# Side-chain preferences of a nanobody against a TetR-family regulator

## The starting interface

The starting design is a nanobody that sits against a largely helical surface of a TetR-family regulatory protein from Actinomycetes.

Target sequence: MLLVTATNDLRERRRLATQGEIEAVALELFAERGSERTTVEDIAAAAGVSQRTFFRYFPTKEDAALGVNRSFQEAFTAELARGRNVFEAVEATLAGLRTRDGAVERLLRVRCLLARDDNLNRAAIAFDTQACHSNQKLMGGTLRARVVMETVSVALRASLDDWALRRHDGEDADLLEIFREACRYTNLTETP

Starting nanobody: QVQLVESGGGSVQAGGSLRLSCVASGDLASVFDLGWFRQAPGKEREGVAALSLLRRKTYYADSVKGRFTVSLDNAKNTVYLQMNSLKPEDTALYYCAARTILAKRSSPFSGFNYWGQGTQVTVSA

Here is the predicted structure of the unmutated complex.
């Protein structure tokens, strides 16, 4: 039991490290020459992996830019699994970002890249749309689940946009507080 | 570690046009803004045009509004400054610049921390 658990933890840590390396390289190349002019071969070579290895982690080159979106979704679903309602789960996920070194800066850098790369921006929108649909299914797939999840998604997206613009101008803006404000405008009392 | 290389400067008669180019390289993922500045002999360097990548918005000095246009070709990582209806007072050394630091700032032209070598523009009467 203990040796099997330790072996699984080591393998998972190595997997996350390789994934992170590929993600960092992809973002650098996309920023340098644009996503349309960057190939999986370019990313794999720069990351020191084969194209086959790349595809084990990412279905497409664009997915390598979406680590922030993926991490948010994973944290959010973990908070739902703890029994939090949708609004609480978003708040807990955002609070977690505040405690991680460099997470805020990484989020801003990715948003700047998406603002200048239409191909990556479309991929990010597609990811977020699928995440929203998956979350609705996790909540039972009801009309209520759809309305609550779509409303929270709008509030979150608006909050991220507002926050990013304030931070871009050097303001000390708190994403969690902006999200709380945005939620007040929705007039939803949510229960899963 | 952003490198900026300008080109396209030269001499032109008043009323003419020039297009400056600036090729950016290095850590471009860290860049939030790009811009053009100029310094005439005996004067302080001043902002001419700026591009906010996040806001997708351009800013211009009052003296050049309507005459100059800044743009970005993402595929080539090249920032352009199209200068039309040039005047003798536009004569200056023109610099490309980038901002990578999120420090608080008072204008779209402050906070730039990477600079090119400059390209000379001379407008004769």
């Amino acid at each position: 039991m203990l040796l099997v658990t330790a072996t699984n933890d080591l393998r998972e840590r190595r997997r996350l490290a390789t994934q992170g390396e590929i993600e960092a390289v992809a973002l650098e190349l996309f920023a340098e020459r644009g996503s349309e002019r960057t190939t999986v071969e370019d990313i794999a070579a720069a990351a020191g992996v084969s194209q086959r290895t790349f595809f084990r982690y990412f279905p497409t080159k664009e997915d390598a830019a979406l680590g922030v979106n993926r991490s948010f979704q994973e944290a959010f679903t973990a908070e739902l699994a703890r029994g939090r309602n949708v609004f609480e789960a978003v708040e807990a996920t955002l609070a977690g970002l505040r405690t991680r070194d460099g997470a805020v800066e990484r989020l801003l850098r990715v948003r700047c890249l998406l603002a200048r790369d239409d191909n990556l921006n479309r991929a990010a929108i597609a990811f977020d749309t699928q995440a929203c649909h998956s979350n609705q299914k996790l909540m039972g797939g009801t009309l209520r689940a759809r309305v609550v999840m779509e409303t929270v998604s709008v509030a979150l997206r608006a909050s991220l946009d507002d926050w990013a613009l304030r931070r871009h101008d050097g303001e000390d803006a708190d994403l969690l507080e902006i999200f709380r404000e945005a939620c007040r405008y929705t007039n939803l009392t949510e229960t899963p | 570690q952003v490198q900026l290389v300008e080109s396209g400067g030269g001499s032109v008669q008043a009323g003419g046009s020039l297009r400056l180019s600036c090729v950016a390289s290095g850590d471009l993922a860290s860049v939030f803004d790009l811009g053009w500045f100029r310094q005439a002999p005996g004067k302080e360097r001043e902002g001419v045009a700026a591009l906010s990548l996040l806001r997708r918005k351009t800013y211009y000095a009052d003296s050049v509004k309507g005459r100059f246009t800044v743009s970005l070709d993402n595929a080539k990582n090249t920032v352009y400054l199209q200068m039309n209806s040039l005047k003798p007072e536009d004569t200056a050394l023109y610099y490309c610049a980038a901002r990578t630091i999120l420090a608080k700032r008072s204008s779209p032209f402050s906070g730039f921390n990477y600079w090119g070598q400059g390209t000379q523009v001379t407008v004769s009467a």

Numbering runs sequentially along each chain, without an antibody scheme. All structures and binding outcomes here are computed predictions, not measurements.

The binder's CDR1 reaches target A31, R109 and C112, while CDR2 spans from target A115 and D118 to L165 and D169. CDR3 joins both loops around target H168, and framework residues N74 and N77 hydrogen-bond to target R116.

## CDR1 and CDR3 along the target helices

The first candidate changes L to I at position 102, where the CDR3 leucine grazes target L108, R167, H168 and G170. The mutant is predicted to bind less avidly than the starting design and is dropped. It has no reliable pose, though branching close to the backbone may suit this loop poorly.

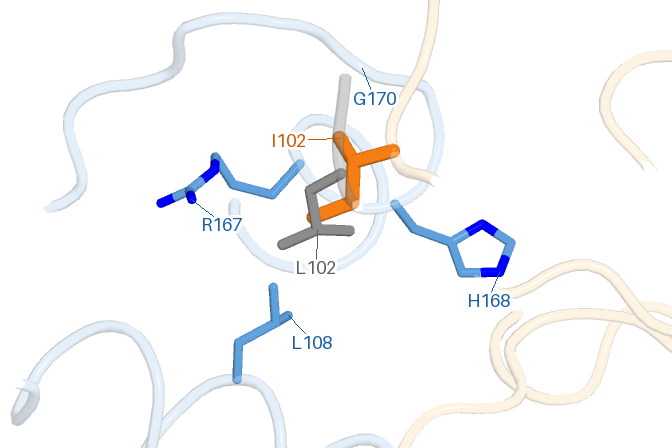
L to I at position 102 near target L108, R167, H168 and G170, with the old side chain gray, the new one orange and target residues blue. These views use one predicted model apiece and draw its polar contacts as dashes; the discussion ignores those that don't recur across predictions.

The next mutation, D to F at position 27, replaces a CDR1 aspartate that forms a salt bridge with target R109. According to the model, it decreases binding and is not kept. The pose becomes uncertain, plausibly because phenylalanine offers the arginine no opposite charge.

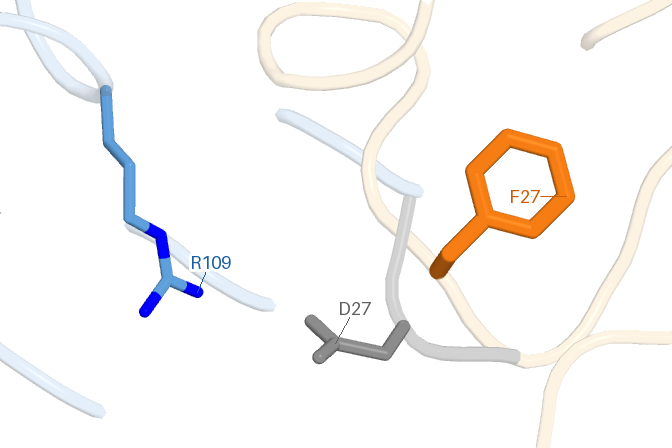
D to F at position 27 beside target R109, with the variant laid onto the earlier pose.

F to W at position 32 enlarges a CDR1 ring that rests on target C112 and H168. The binder is expected to hold the target more tightly, and this becomes the best design so far. Tryptophan keeps those partners and adds target L108 and R109, so its broader face probably covers this surface more completely.

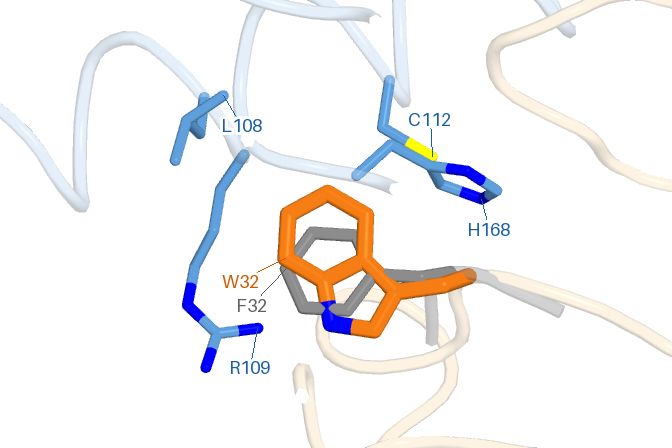
F to W at position 32 among target L108, R109, C112 and H168.

## The surroundings of target H168

R to H at position 105 alters a CDR3 residue in marginal contact with target H168 and D169. The modelled complex seems more loosely bound, so arginine stays. Histidine packs against target D169 and hydrogen-bonds to the H168 backbone, while binder R99 loses its hydrogen bonds to H168. That loss may outweigh the new contacts.

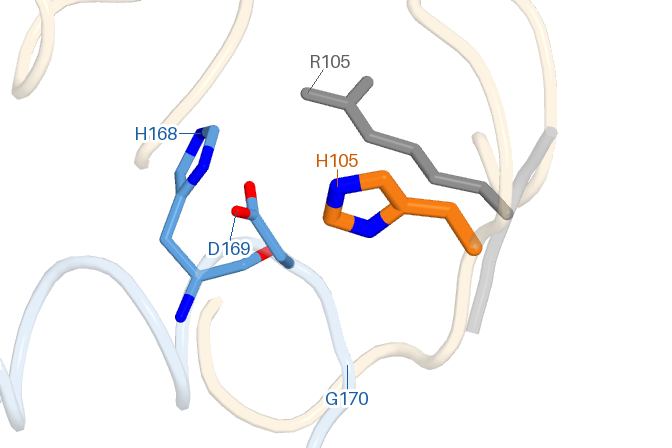
R to H at position 105 near target H168, D169 and G170.

One candidate combines L to P at position 54 with R to M at position 55, both in CDR2. The leucine lies against target R111, C112, A164 and H168, and the arginine touches L165 and pairs with D169. In the prediction this looks like a far worse binder, and it is discarded. No dependable pose emerges. Proline could distort the loop and methionine cannot form the salt bridge, but their effects cannot be separated.

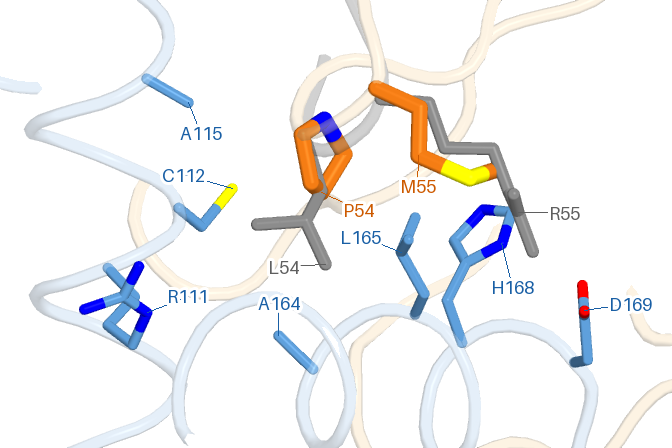
L to P at position 54 and R to M at position 55, with target R111, C112, A115, A164, L165, H168 and D169.

## The helix bearing target E105 and R109

S to H at position 30 replaces a CDR1 serine that only brushes target R109. Modelling suggests that the binder loses affinity, and serine is retained. The variant cannot be placed with confidence, so crowding by the larger ring is only a conjecture.

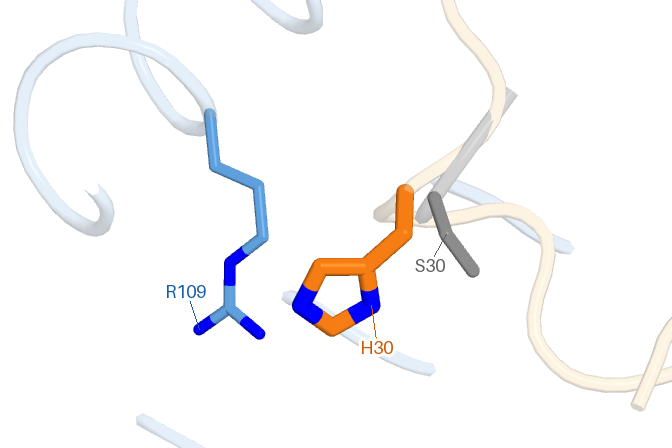
S to H at position 30 beside target R109.

L to Y at position 102 revisits the CDR3 leucine, which now rests against target H168. The mutant is predicted to bind more avidly than the best design so far and takes its place. Tyrosine packs against and hydrogen-bonds to target E105, while binder W32 gains contact with target R167 and binder I101 with target L108. Reach and a hydroxyl group, which leucine and isoleucine lack, probably make the difference.

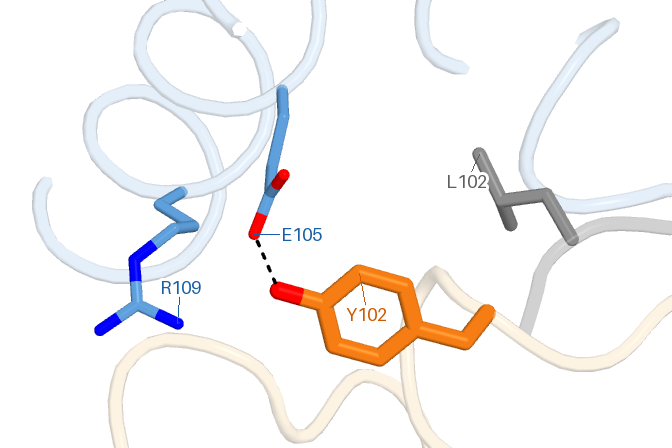
L to Y at position 102 with target E105 and R109, the old binder laid onto the new pose.

W to L at position 32 exchanges the ring lying across target L108, C112, R167 and H168 for an aliphatic side chain. According to the model, binding decreases sharply, so tryptophan remains. Leucine touches only target H168. Binder Y102 also loses target E105, and binder R56 its salt bridge to target D118, suggesting that the large ring helps seat the other loops.

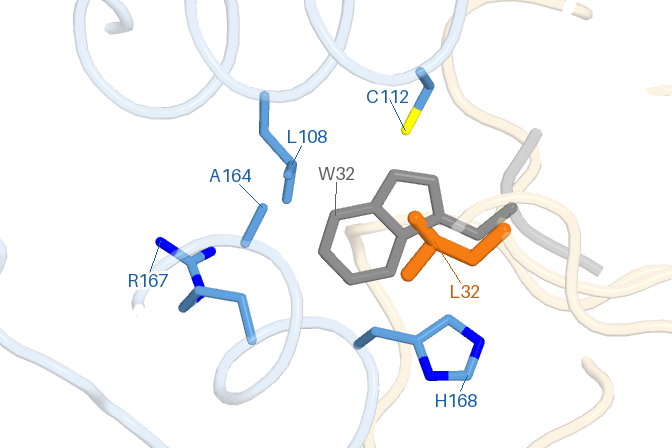
W to L at position 32 among target L108, C112, A164, R167 and H168.

## CDR1 near target A31

A to Y at position 29 enlarges a residue that lightly touches target L27, A31, R109 and C112. The binder is expected to hold the target less tightly, and the mutation is rejected. Tyrosine packs against target L27, R109, V110 and L113, but binder I101 loses target L108. The added bulk may shift the binder, although the contacts do not clearly explain the result.

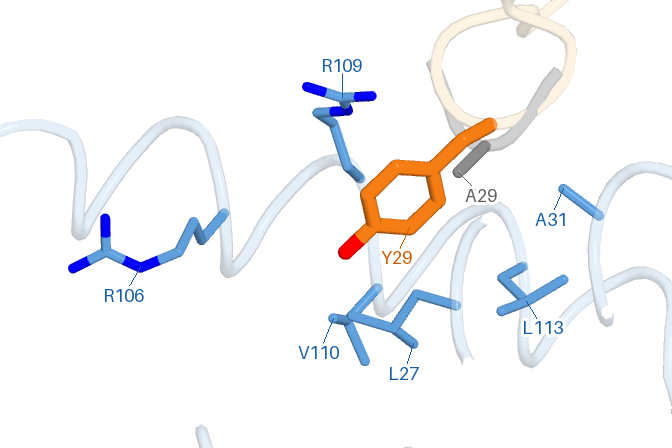
A to Y at position 29 among target L27, A31, R106, R109, V110 and L113.

The next candidate pairs A to G at position 29 with D to N at position 33. It removes the alanine's methyl group and neutralizes an aspartate that packs against and hydrogen-bonds to target H168. The modelled complex seems much more loosely bound, and neither mutation is kept. The pose is unresolved, and a more flexible loop, the lost charge or both could be responsible.

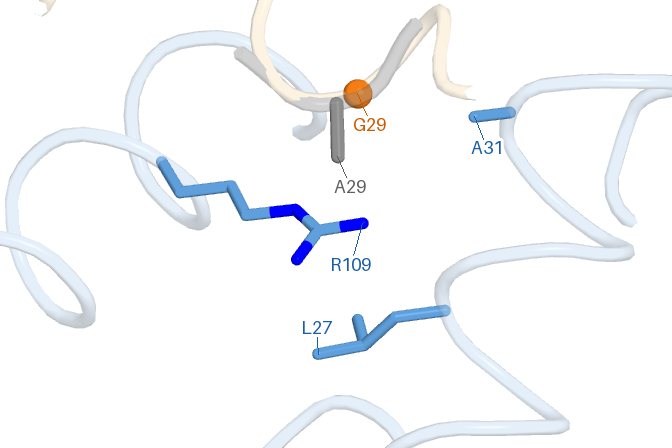
A to G at position 29 near target L27, A31 and R109.

L to Y at position 28 replaces the leucine resting on target A31. In the prediction this looks like a worse binder, so leucine stays. Tyrosine keeps that contact and reaches target R116, while binder N77 loses its hydrogen bond to R116. The ring may disturb the arginine, though that bond alone need not explain the decline.

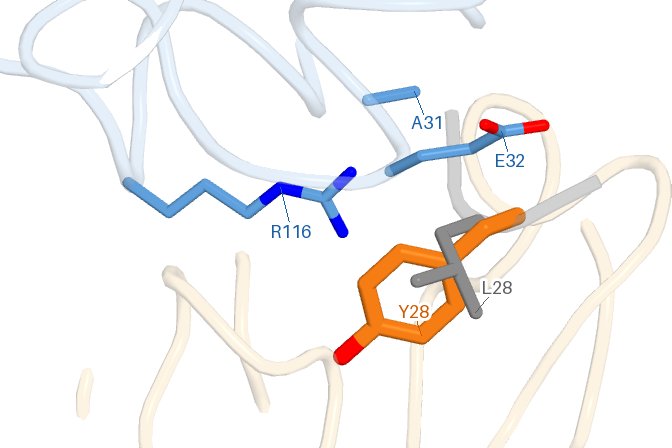
L to Y at position 28 near target A31, E32 and R116.

## CDR3 away from the target surface

A to G at position 103 trims a residue with no persistent target contact. Modelling suggests that the binder roughly retains its affinity, and the best design so far stands. Glycine makes no lasting contact either, consistent with a methyl group that contributes little.

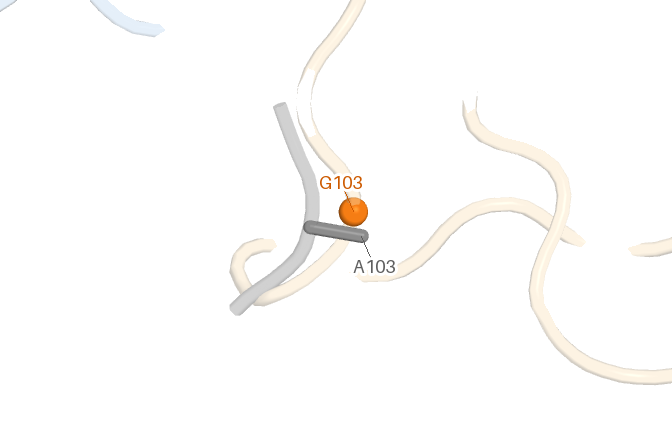
A to G at position 103, with no target residue close enough to draw.

A further candidate combines A to G at position 103 with P to D at position 108, where the proline also lacks a stable target contact. The mutant is predicted to bind more avidly and becomes the best design so far. Neither new residue engages the target. Elsewhere, binder L53 meets target R116 and binder A75 meets target R37, while binder N77 loses its bond to R116 and I101 loses some packing. Since glycine alone is neutral, the mutation at position 108 probably matters, alone or with the glycine, perhaps by reshaping CDR3.

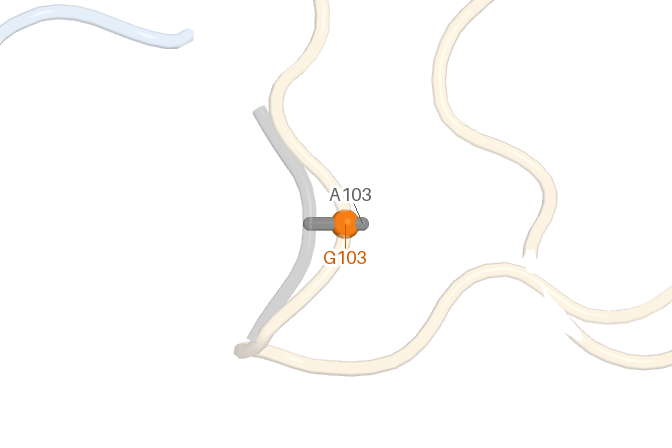
A to G at position 103 in the double mutant, with no target residue close enough to draw.

## Polar contacts with target R109 and H168

D to W at position 27 replaces the salt-bridge partner of target R109. According to the model, binding decreases greatly, and aspartate is retained. Tryptophan finds no lasting contact. Together with the phenylalanine result, this suggests that aromatic surface cannot substitute for the charge pair.

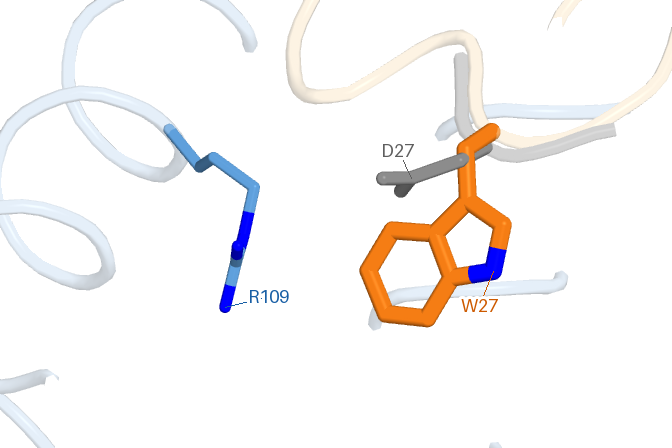
D to W at position 27 beside target R109.

R to A at position 99 shortens a CDR3 residue that hydrogen-bonds to the backbone and side chain of target H168. The binder is expected to hold the target less tightly, so arginine stays. Alanine no longer reaches the target, and binder R55 also loses its packing on target H168. The long hydrogen-bond donor probably helps secure this region.

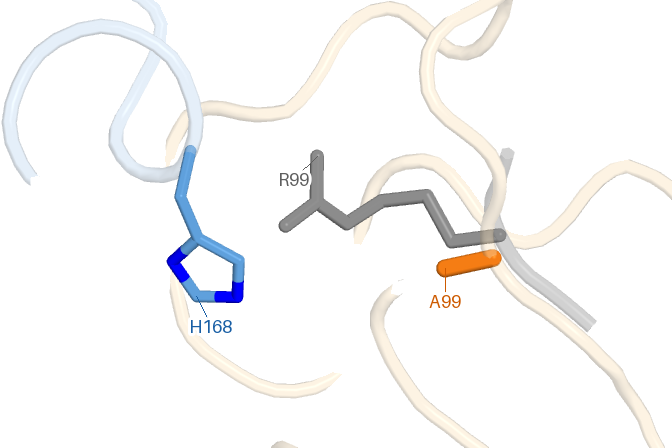
R to A at position 99 beside target H168.

D to H at position 33 is combined with Y to D at position 102, replacing hydrogen-bond partners of target H168 and E105, respectively. The modelled complex seems far more loosely bound, and the candidate is discarded. It has no trustworthy pose. Histidine may fit poorly against target H168, and aspartate may repel target E105, but neither mutation is tested alone.

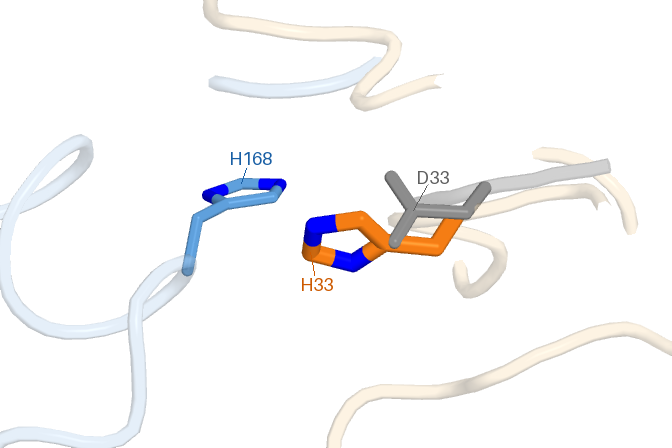
D to H at position 33 beside target H168.

## The resulting interface

The best design overall carries F to W at position 32, L to Y at position 102, A to G at position 103 and P to D at position 108. It is predicted to bind far better than the starting design, with moderate confidence in the interface.

Final nanobody: QVQLVESGGGSVQAGGSLRLSCVASGDLASVWDLGWFRQAPGKEREGVAALSLLRRKTYYADSVKGRFTVSLDNAKNTVYLQMNSLKPEDTALYYCAARTIYGKRSSDFSGFNYWGQGTQVTVSA

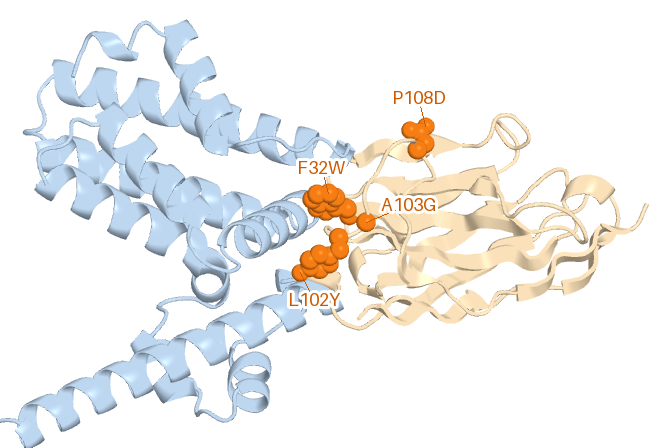
The final complex, with the target pale blue, the binder pale orange and side chains that differ from the start as orange spheres.

The predictions favor a binder that surrounds target H168, with a broad aromatic ring at position 32 and a long hydrogen-bond donor, arginine, at position 99. They also favor an acidic residue at position 27 for target R109 and tyrosine at position 102 for target E105. Binder D33, L54 and R55 add hydrogen bonding, nonpolar packing and a salt bridge around target H168 and D169, although they are only tested in double mutants. Binder R105 also pairs with target D169 and is preferred to histidine. Away from the target, glycine at position 103 with aspartate at 108 appears to help indirectly.

The modelled changes to avoid are aromatic replacements for binder D27, smaller side chains at positions 32 and 99, isoleucine at position 102, and bulky rings at positions 28 to 30, even where those rings add contacts.